# Nanobody variants against the PqqA binding protein

A tryptophan near the C-terminus of the PqqA binding protein from Pseudomonadota marks the site considered here, which spans a strand edge and neighboring helices. The binder is a nanobody of 119 residues. All structures and binding effects below come from computation and would have to be checked by experiment.

Target sequence: MHDDSIPTLAPSHRFQWEEAQNCYVLLYPEGMVKLNPSAAEILKHCDGTQTVRAIIAALQQQYPDVDLEGDVHEFLEVAHGNGWLYPQG

Starting nanobody: EVQLVESGGGLVQPGRSLTLSCAASGFTVGDYNMGWYRQAPGKQRELVAAILPFAEIYADSVKGRFTISRDNAKNSIYLQMNSLRPEDTALYYCARLELVDRLLRPDYWGQGTQVTVSS

Structure prediction before any mutation:
Amino acid sequence: MHDDSIPTLAPSHRFQWEEAQNCYVLLYPEGMVKLNPSAAEILKHCDGTQTVRAIIAALQQQYPDVDLEGDVHEFLEVAHGNGWLYPQG
Amino acid sequence: EVQLVESGGGLVQPGRSLTLSCAASGFTVGDYNMGWYRQAPGKQRELVAAILPFAEIYADSVKGRFTISRDNAKNSIYLQMNSLRPEDTALYYCARLELVDRLLRPDYWGQGTQVTVSS
């Protein structure tokens, strides 16, 4: 997914906290994704209003000692390929 | 040489639990995406669960019942299967996954371990 793309949650997917699993999950008709905390933080920014570049910048400001760019791109590629997210821009 | 060896399959009654193991050699399990697939007679091989650095993915048919996990010290992954049903009967395969063109694709397979859920 390009840095100028705006990732957004696919229509049939719900992002929510799951008490029984003690983690954030993505729920959709074909399955479920259990997310670790880092993936959940990325997904919180995927609200259809921020470019990938802006998301990386926001997360880098929040976690300045970690090089997050590669992890964000890897997550977004897997998420797009599995139909969890799609690019709006 | 990359090898994946599944074990733990067997005949179990509906509602029981079973744990599958996959021992990896030739690579470090913690460096790769890994998955469990299954193939029932006359059907295509389907993803059951995958474990990624940031996520675990589950098919709808197994969510809430199956759990994938990784043990880096033993260079192994596991599939805990609870509340087993007859429709879970299949040959279960461990796979190593690579991200190719934005898709997770298996590049190595194990030999499979048979799970049969029957009264």
């Amino acid at each position: 997914m390009h840095d100028d793309s705006i990732p957004t949650l696919a229509p049939s997917h719900r992002f929510q906290w799951e008490e029984a699993q003690n983690c954030y999950v993505l729920l959709y008709p074909e399955g479920m994704v259990k997310l670790n905390p880092s993936a959940a933080e990325i997904l919180k920014h995927c609200d259809g209003t921020q470019t990938v570049r802006a998301i990386i910048a926001a997360l880098q400001q929040q976690y300045p000692d970690v090089d997050l760019e590669g992890d964000v791109h890897e997550f977004l590629e897997v998420a797009h390929g599995n139909g969890w997210l799609y690019p709006q821009g | 040489e990359v090898q994946l060896v599944e074990s733990g399959g067997g005949l179990v009654q509906p509602g029981r639990s079973l744990t599958l193991s996959c021992a990896a050699s030739g690579f470090t399990v913690g460096d790769y995406n890994m998955g469990w697939y299954r193939q029932a007679p006359g059907k295509q091989r389907e993803l059951v669960a995958a474990i990624l650095p940031f996520a675990e993915i589950y098919a709808d048919s197994v969510k809430g019942r199956f759990t994938i996990s990784r043990d880096n010290a033993k260079n192994s992954i596991y599939l805990q299967m609870n509340s087993l049903r007859p429709e879970d009967t299949a040959l279960y395969y461990c796979a190593r996954l690579e991200l190719v063109d934005r898709l997770l694709r298996p590049d190595y397979w194990g030999q499979g371990t048979q799970v049969t859920v029957s009264s």

Residues are numbered sequentially along each chain, without an antibody numbering scheme. In the starting design, CDR2 makes backbone hydrogen bonds with target M32, K34 and N36, while CDR3 rests against target E77 and G81. Each mutant is built on the current lead and compared with it, beginning with this design.

Mutant 1. A55Y replaces a CDR2 alanine that only grazes target V33, K34 and L35. When the replacement is modeled, the complex is strongly destabilized. No reliable bound arrangement emerges, possibly because tyrosine is too bulky to sit so near the target strand.

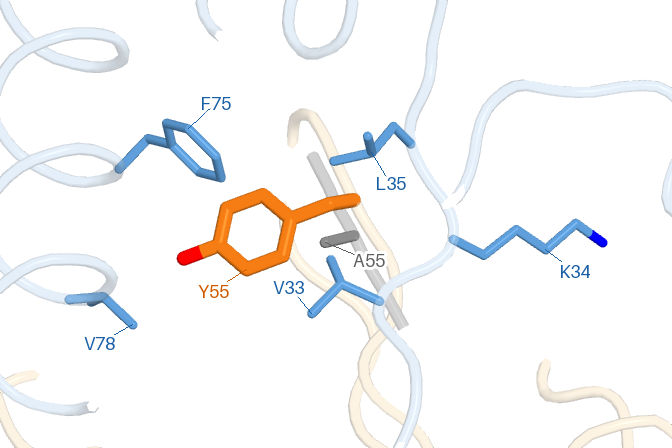
Close-up of A55Y, with the old side chain in gray, the new one in orange and target V33, K34, L35, F75 and V78 in blue. The close-ups each come from a single predicted structure, whose polar contacts are dashed; the description keeps to bonds found in a majority of the models.

Mutant 2. F54L changes a CDR2 residue that bonds to the backbone of target N36 and lies against A39, E74, F75 and V78. Upon this replacement, the complex is predicted to form more readily, and the mutant becomes the current lead. Leucine keeps the backbone bond and contacts target N36, D71 and F75. Binder R102 gains contact with target H80, while binder P53 loses its bond to target N36. An aliphatic side chain may fit between strand and helices more easily than a rigid ring.

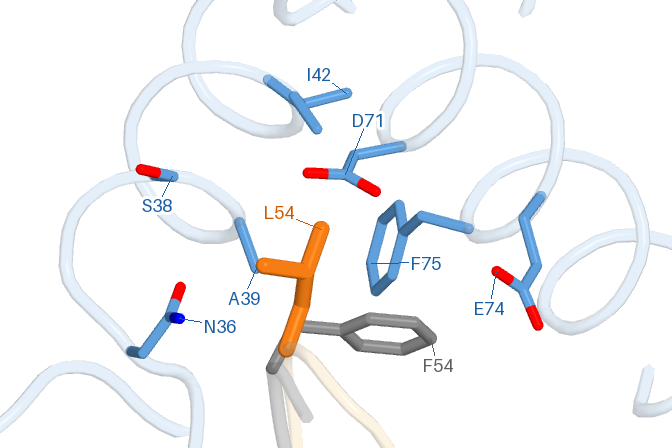
F54L with target N36, A39, D71, E74 and F75.

Mutant 3. P53S replaces a CDR2 proline in marginal contact with target N36 and E74. In comparison to the current lead, this binder shows a predicted gain in affinity, and the serine is carried forward. It only brushes target N36, D71 and E74, so contacts do not explain the gain. Removing proline's backbone constraint may let the loop settle better.

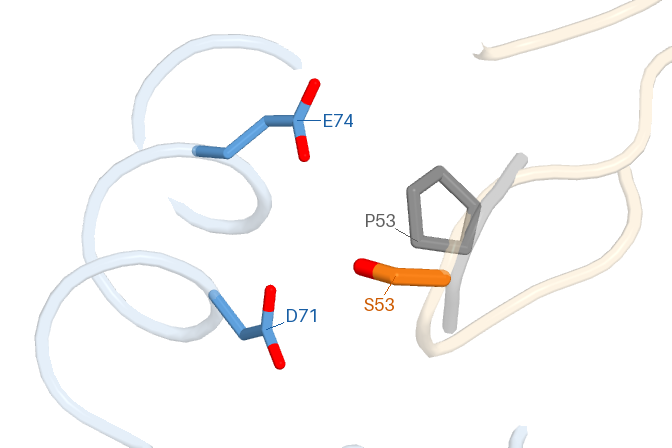
P53S beside target D71 and E74.

Mutant 4. S53P+L103K restores the proline and puts lysine in CDR3. The outgoing serine lightly touches target N36, D71 and E74, and the leucine grazes target G81. Computed binding shows a loss relative to the current lead. Both new residues keep those faint contacts, but binder L54 no longer rests on target F75. The loss agrees with the earlier preference for serine, although the lysine's share is unknown.

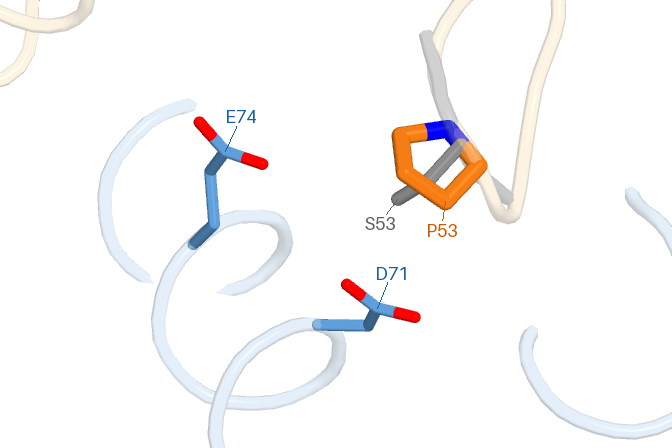
S53P beside target D71 and E74.

Mutant 5. L54M+A55I changes adjacent CDR2 residues: the leucine contacts target N36, D71 and F75, and the alanine now meets F75. Introduced together, the replacements improve predicted affinity, and both enter the current lead. Methionine keeps the backbone bond to target N36 and reaches S38, A39, I42 and D71. Isoleucine nestles among target V33, L35, F75 and W84. Better filling of this hydrophobic pocket is a likely reason, though this mutant alone cannot divide the credit.

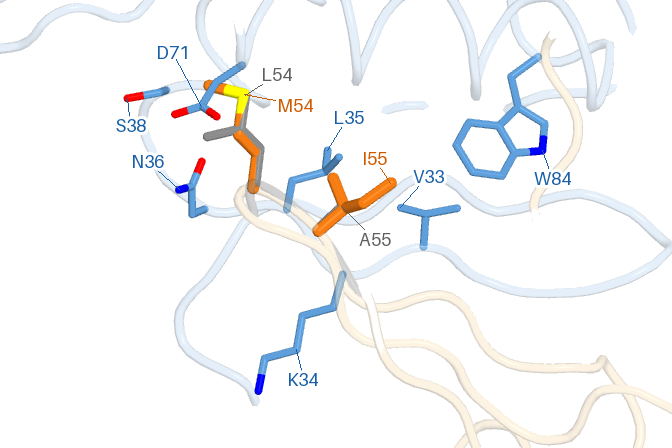
L54M+A55I with target V33, L35, N36, S38, D71 and W84.

Mutant 6. I55F puts a ring in place of the isoleucine lying against target V33, L35, F75 and W84. When it is modeled, the complex is greatly destabilized. Phenylalanine touches the same residues and adds target V78, which loses its contact with binder L52. As with tyrosine here, the ring probably crowds the pocket, so touching more residues need not mean fitting better.

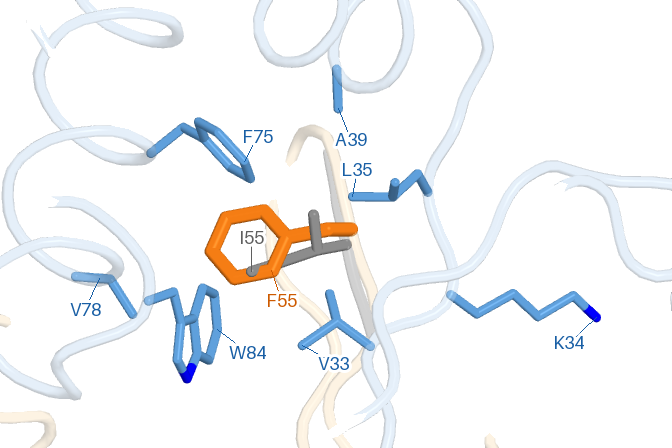
I55F among target V33, L35, F75, V78 and W84.

Mutant 7. S53F+I55A replaces the serine, which in the current lead hydrogen-bonds to target D71, and the isoleucine contacting target V33, L35, F75 and W84. Upon these replacements, the complex is expected to form less readily. Phenylalanine lies against target D71, E74 and F75, alanine retains only W84, and binder M54 leaves target I42 and D71. An underfilled pocket or a nonpolar ring beside acidic groups could be responsible.

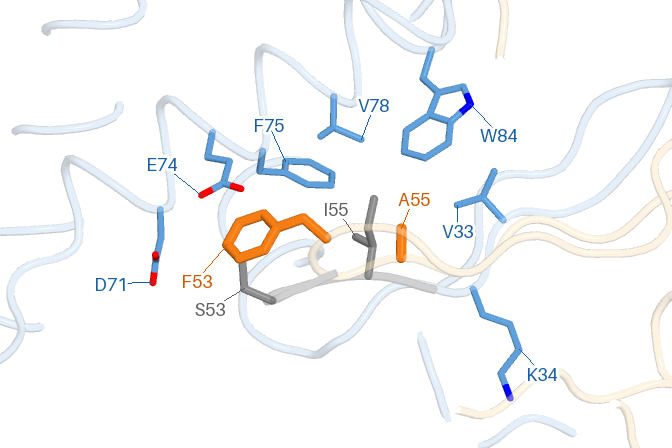
S53F+I55A with target V33, D71, E74, F75 and W84.

Mutant 8. M54Y+E56L alters CDR2 residues that bond to the backbone of target N36 and K34, respectively; the methionine also contacts target S38, A39, I42 and D71. Compared with the current lead, this binder shows a large loss of predicted affinity. It cannot be placed reliably on the target. Either replacement might disturb the backbone pairing, but there are no dependable contacts to judge by.

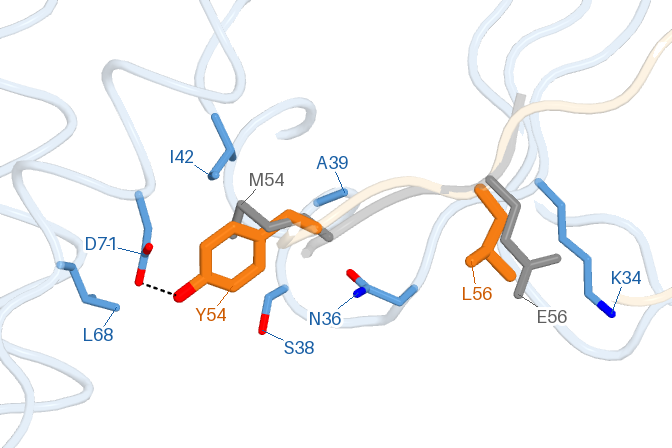
M54Y+E56L with target K34, N36, S38, A39, I42 and D71.

Mutant 9. Y58V shortens a CDR2 residue that pairs with the backbone of target M32 and lays its ring against M32 and K34. Modeled binding shows a large loss relative to the current lead. Valine preserves the backbone bond but gives up the side-chain packing. The long methionine and lysine side chains of the target seem to need a broad surface to lie against.

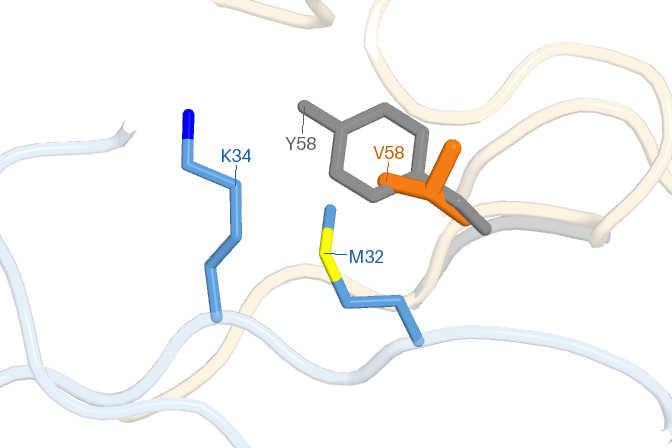
Y58V beside target M32 and K34.

Mutant 10. R102W replaces the CDR3 arginine that runs along target E77, H80 and G81. Introduced into the binder, it severely compromises predicted affinity. Tryptophan holds only target E77. Binder N33 and L99 also lose their contacts with target E74, and binder S53 its bond to target D71. A flexible, positive side chain plausibly suits this acidic helix better than a bulky neutral ring.

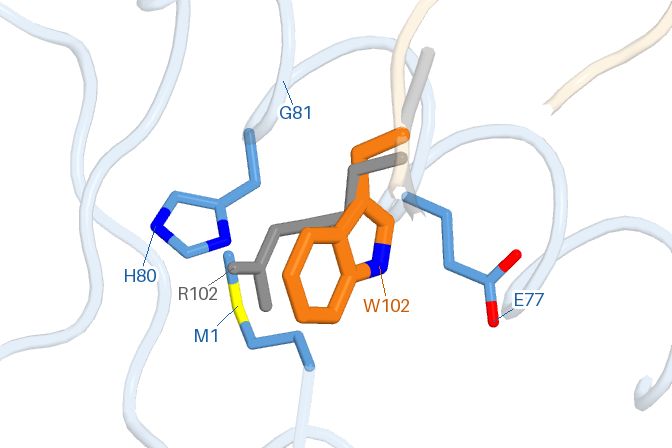
R102W with target E77, H80 and G81.

Mutant 11. M54Y, now alone, replaces the methionine that reaches target S38, A39, I42 and D71. When this is modeled, the complex is sharply destabilized. Tyrosine keeps the backbone bond to target N36 but trades those contacts for F75. Together with F54L, this suggests that the position prefers a flexible chain to a ring. The tyrosine could also account for mutant 8, leaving the effect of E56L unresolved.

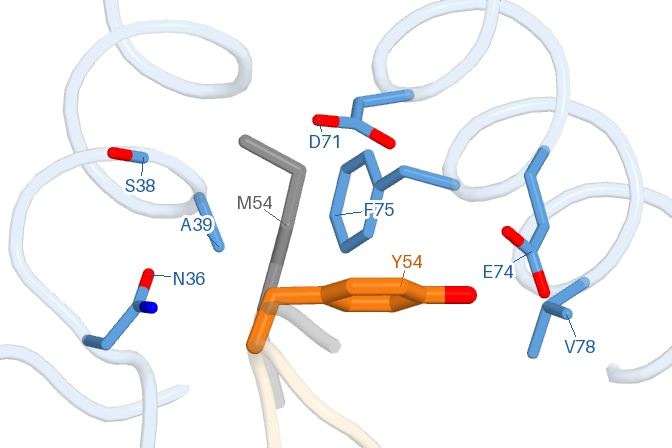
M54Y with target N36, S38, A39, D71 and F75.

Mutant 12. I55A trims the side chain seated among target V33, L35, F75 and W84. Upon this replacement, the complex is predicted to form less readily. Alanine contacts only target W84, and a new salt bridge between binder R102 and target E77 does not make up the difference. This isolates a contribution from the isoleucine introduced in mutant 5, most likely through burial of hydrophobic surface.

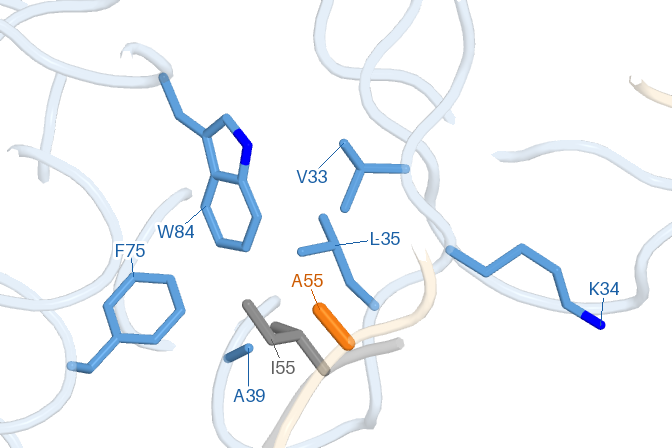
I55A among target V33, L35, F75 and W84.

Mutant 13. N33Y replaces a CDR1 asparagine that hydrogen-bonds to target E74. In comparison to the current lead, the binder shows essentially no change in predicted affinity, and the asparagine stays. Tyrosine also bonds to target E74 and leans against it, while binder M54 shifts from target A39 and I42 to F75. The gains and losses may simply cancel.

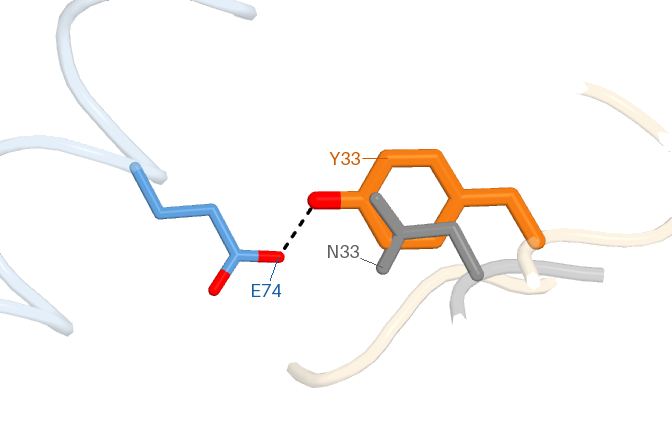
N33Y beside target E74.

Mutant 14. I55M+I57Y replaces two CDR2 isoleucines, the first contacting target V33, L35, F75 and W84 and the second W84. Computed binding falls far below that of the current lead. Methionine exchanges target L35 for V78, and tyrosine merely skims target Y28, E30, M32, V33 and W84. Poorer packing around the target tryptophan is a reasonable explanation, but neither replacement is tested alone.

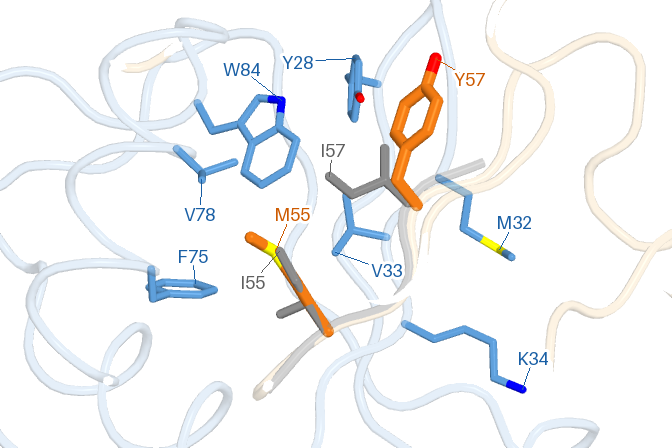
I55M+I57Y with target Y28, M32, V33, F75, V78 and W84.

Mutant 15. L52Y enlarges a CDR2 leucine that rests on target V78. Once introduced, it leaves predicted affinity heavily compromised. Tyrosine keeps target V78 and adds packing and a hydrogen bond with E74. However, binder N33 and L99 lose target E74, and binder S53 loses target D71. The ring appears to gain its contacts by displacing its neighbors.

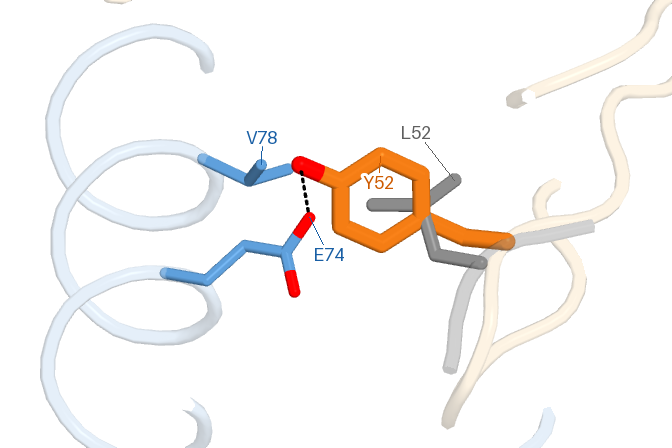
L52Y beside target E74 and V78.

Mutant 16. I57L swaps the isoleucine lying against target W84 for its isomer. When the swap is modeled, the complex is destabilized. Leucine still meets target W84, and binder S53 gains a bond to target E74, so the contacts offer no explanation. Branching close to the backbone, which favors an extended strand, may matter here.

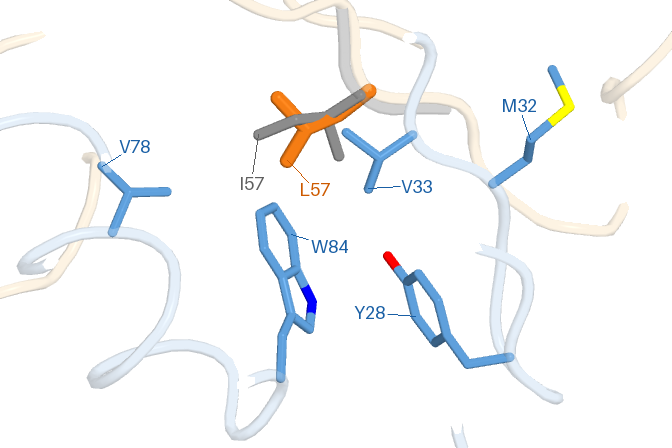
I57L with target Y28, M32, V33, V78 and W84.

Mutant 17. I55V removes one carbon from the side chain touching target V33, L35, F75 and W84. Upon this replacement, the complex is expected to form about as readily, and the current lead keeps isoleucine. Valine loses target L35 but holds V33, F75 and W84. Given the results for alanine and the aromatics, a medium-sized, beta-branched side chain seems to suit this pocket.

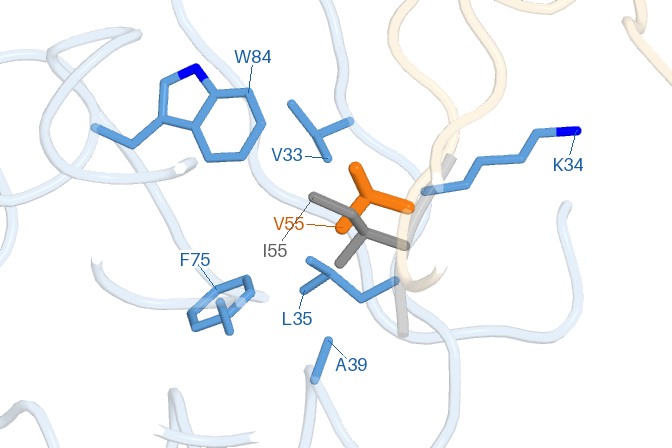
I55V among target V33, L35, F75 and W84.

Mutant 18. I57F+Y58K changes the isoleucine on target W84 and the tyrosine on target M32 and K34. Against the current lead, this binder shows a steep loss of predicted affinity. No trustworthy bound structure results. Phenylalanine may crowd target W84, and lysine would bring a positive charge near target K34, but their effects cannot be separated.

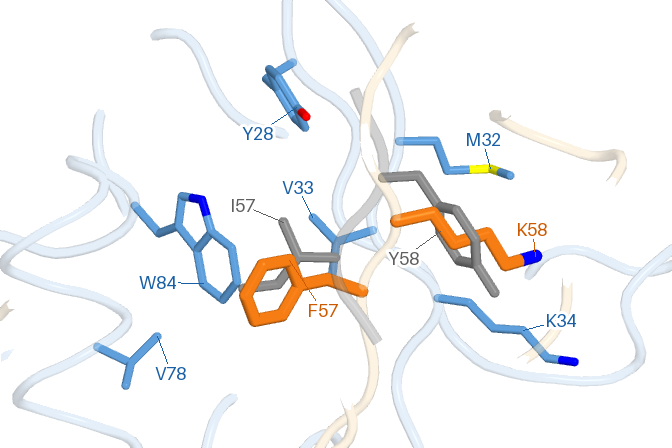
I57F+Y58K with target Y28, M32, V33, K34 and W84.

Mutant 19. Y58F removes the hydroxyl from the ring lying against target M32 and K34. Modeled binding is roughly at parity with the current lead, which is retained. Phenylalanine keeps both the packing and the backbone bond to target M32. Read alongside Y58V, this suggests that the ring matters and the hydroxyl is dispensable.

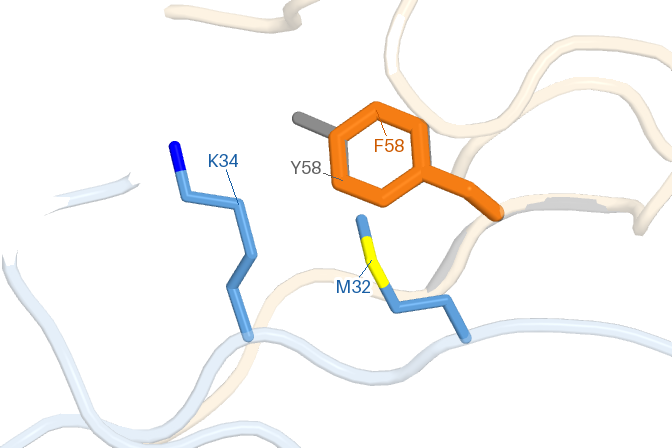
Y58F beside target M32 and K34.

The best design overall is mutant 5, which carries P53S+F54M+A55I relative to the starting nanobody and is predicted to bind far better than it.

Final sequence: EVQLVESGGGLVQPGRSLTLSCAASGFTVGDYNMGWYRQAPGKQRELVAAILSMIEIYADSVKGRFTISRDNAKNSIYLQMNSLRPEDTALYYCARLELVDRLLRPDYWGQGTQVTVSS

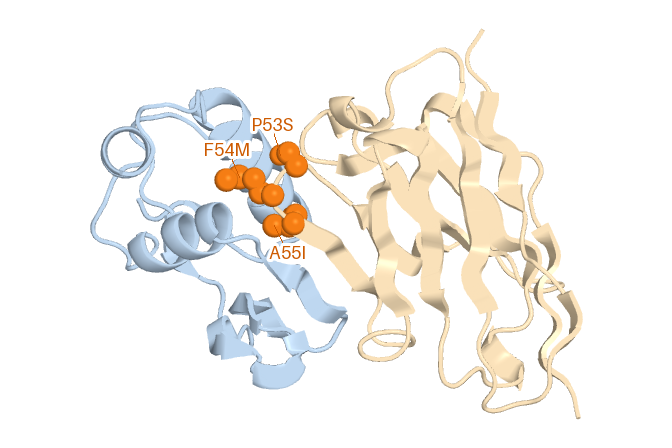
The whole final complex, with the target in pale blue, the binder in pale orange and the side chains that differ from the start as orange spheres.

For this target, the predictions favor a binder whose backbone at positions 54, 56, 58 and 60 pairs with target N36, K34, M32 and E30, with well-fitted side chains along that stretch. Binder position 55 does best with isoleucine or valine in the pocket formed by target V33, L35, F75 and W84. Position 54 favors a flexible nonpolar chain, methionine or leucine. Position 57 favors isoleucine against target W84, and position 58 tyrosine or phenylalanine across target M32 and K34.

Along the target's acidic helix, the predictions favor leucine at binder position 52, serine over proline at 53 and arginine at 102, while binder position 33 accepts asparagine or tyrosine as a hydrogen-bond partner for target E74. They argue against aromatic rings at binder positions 52, 54, 55 and 102, against shrinking 55 to alanine, and against removing the ring at 58, even when the replacement brings new contacts.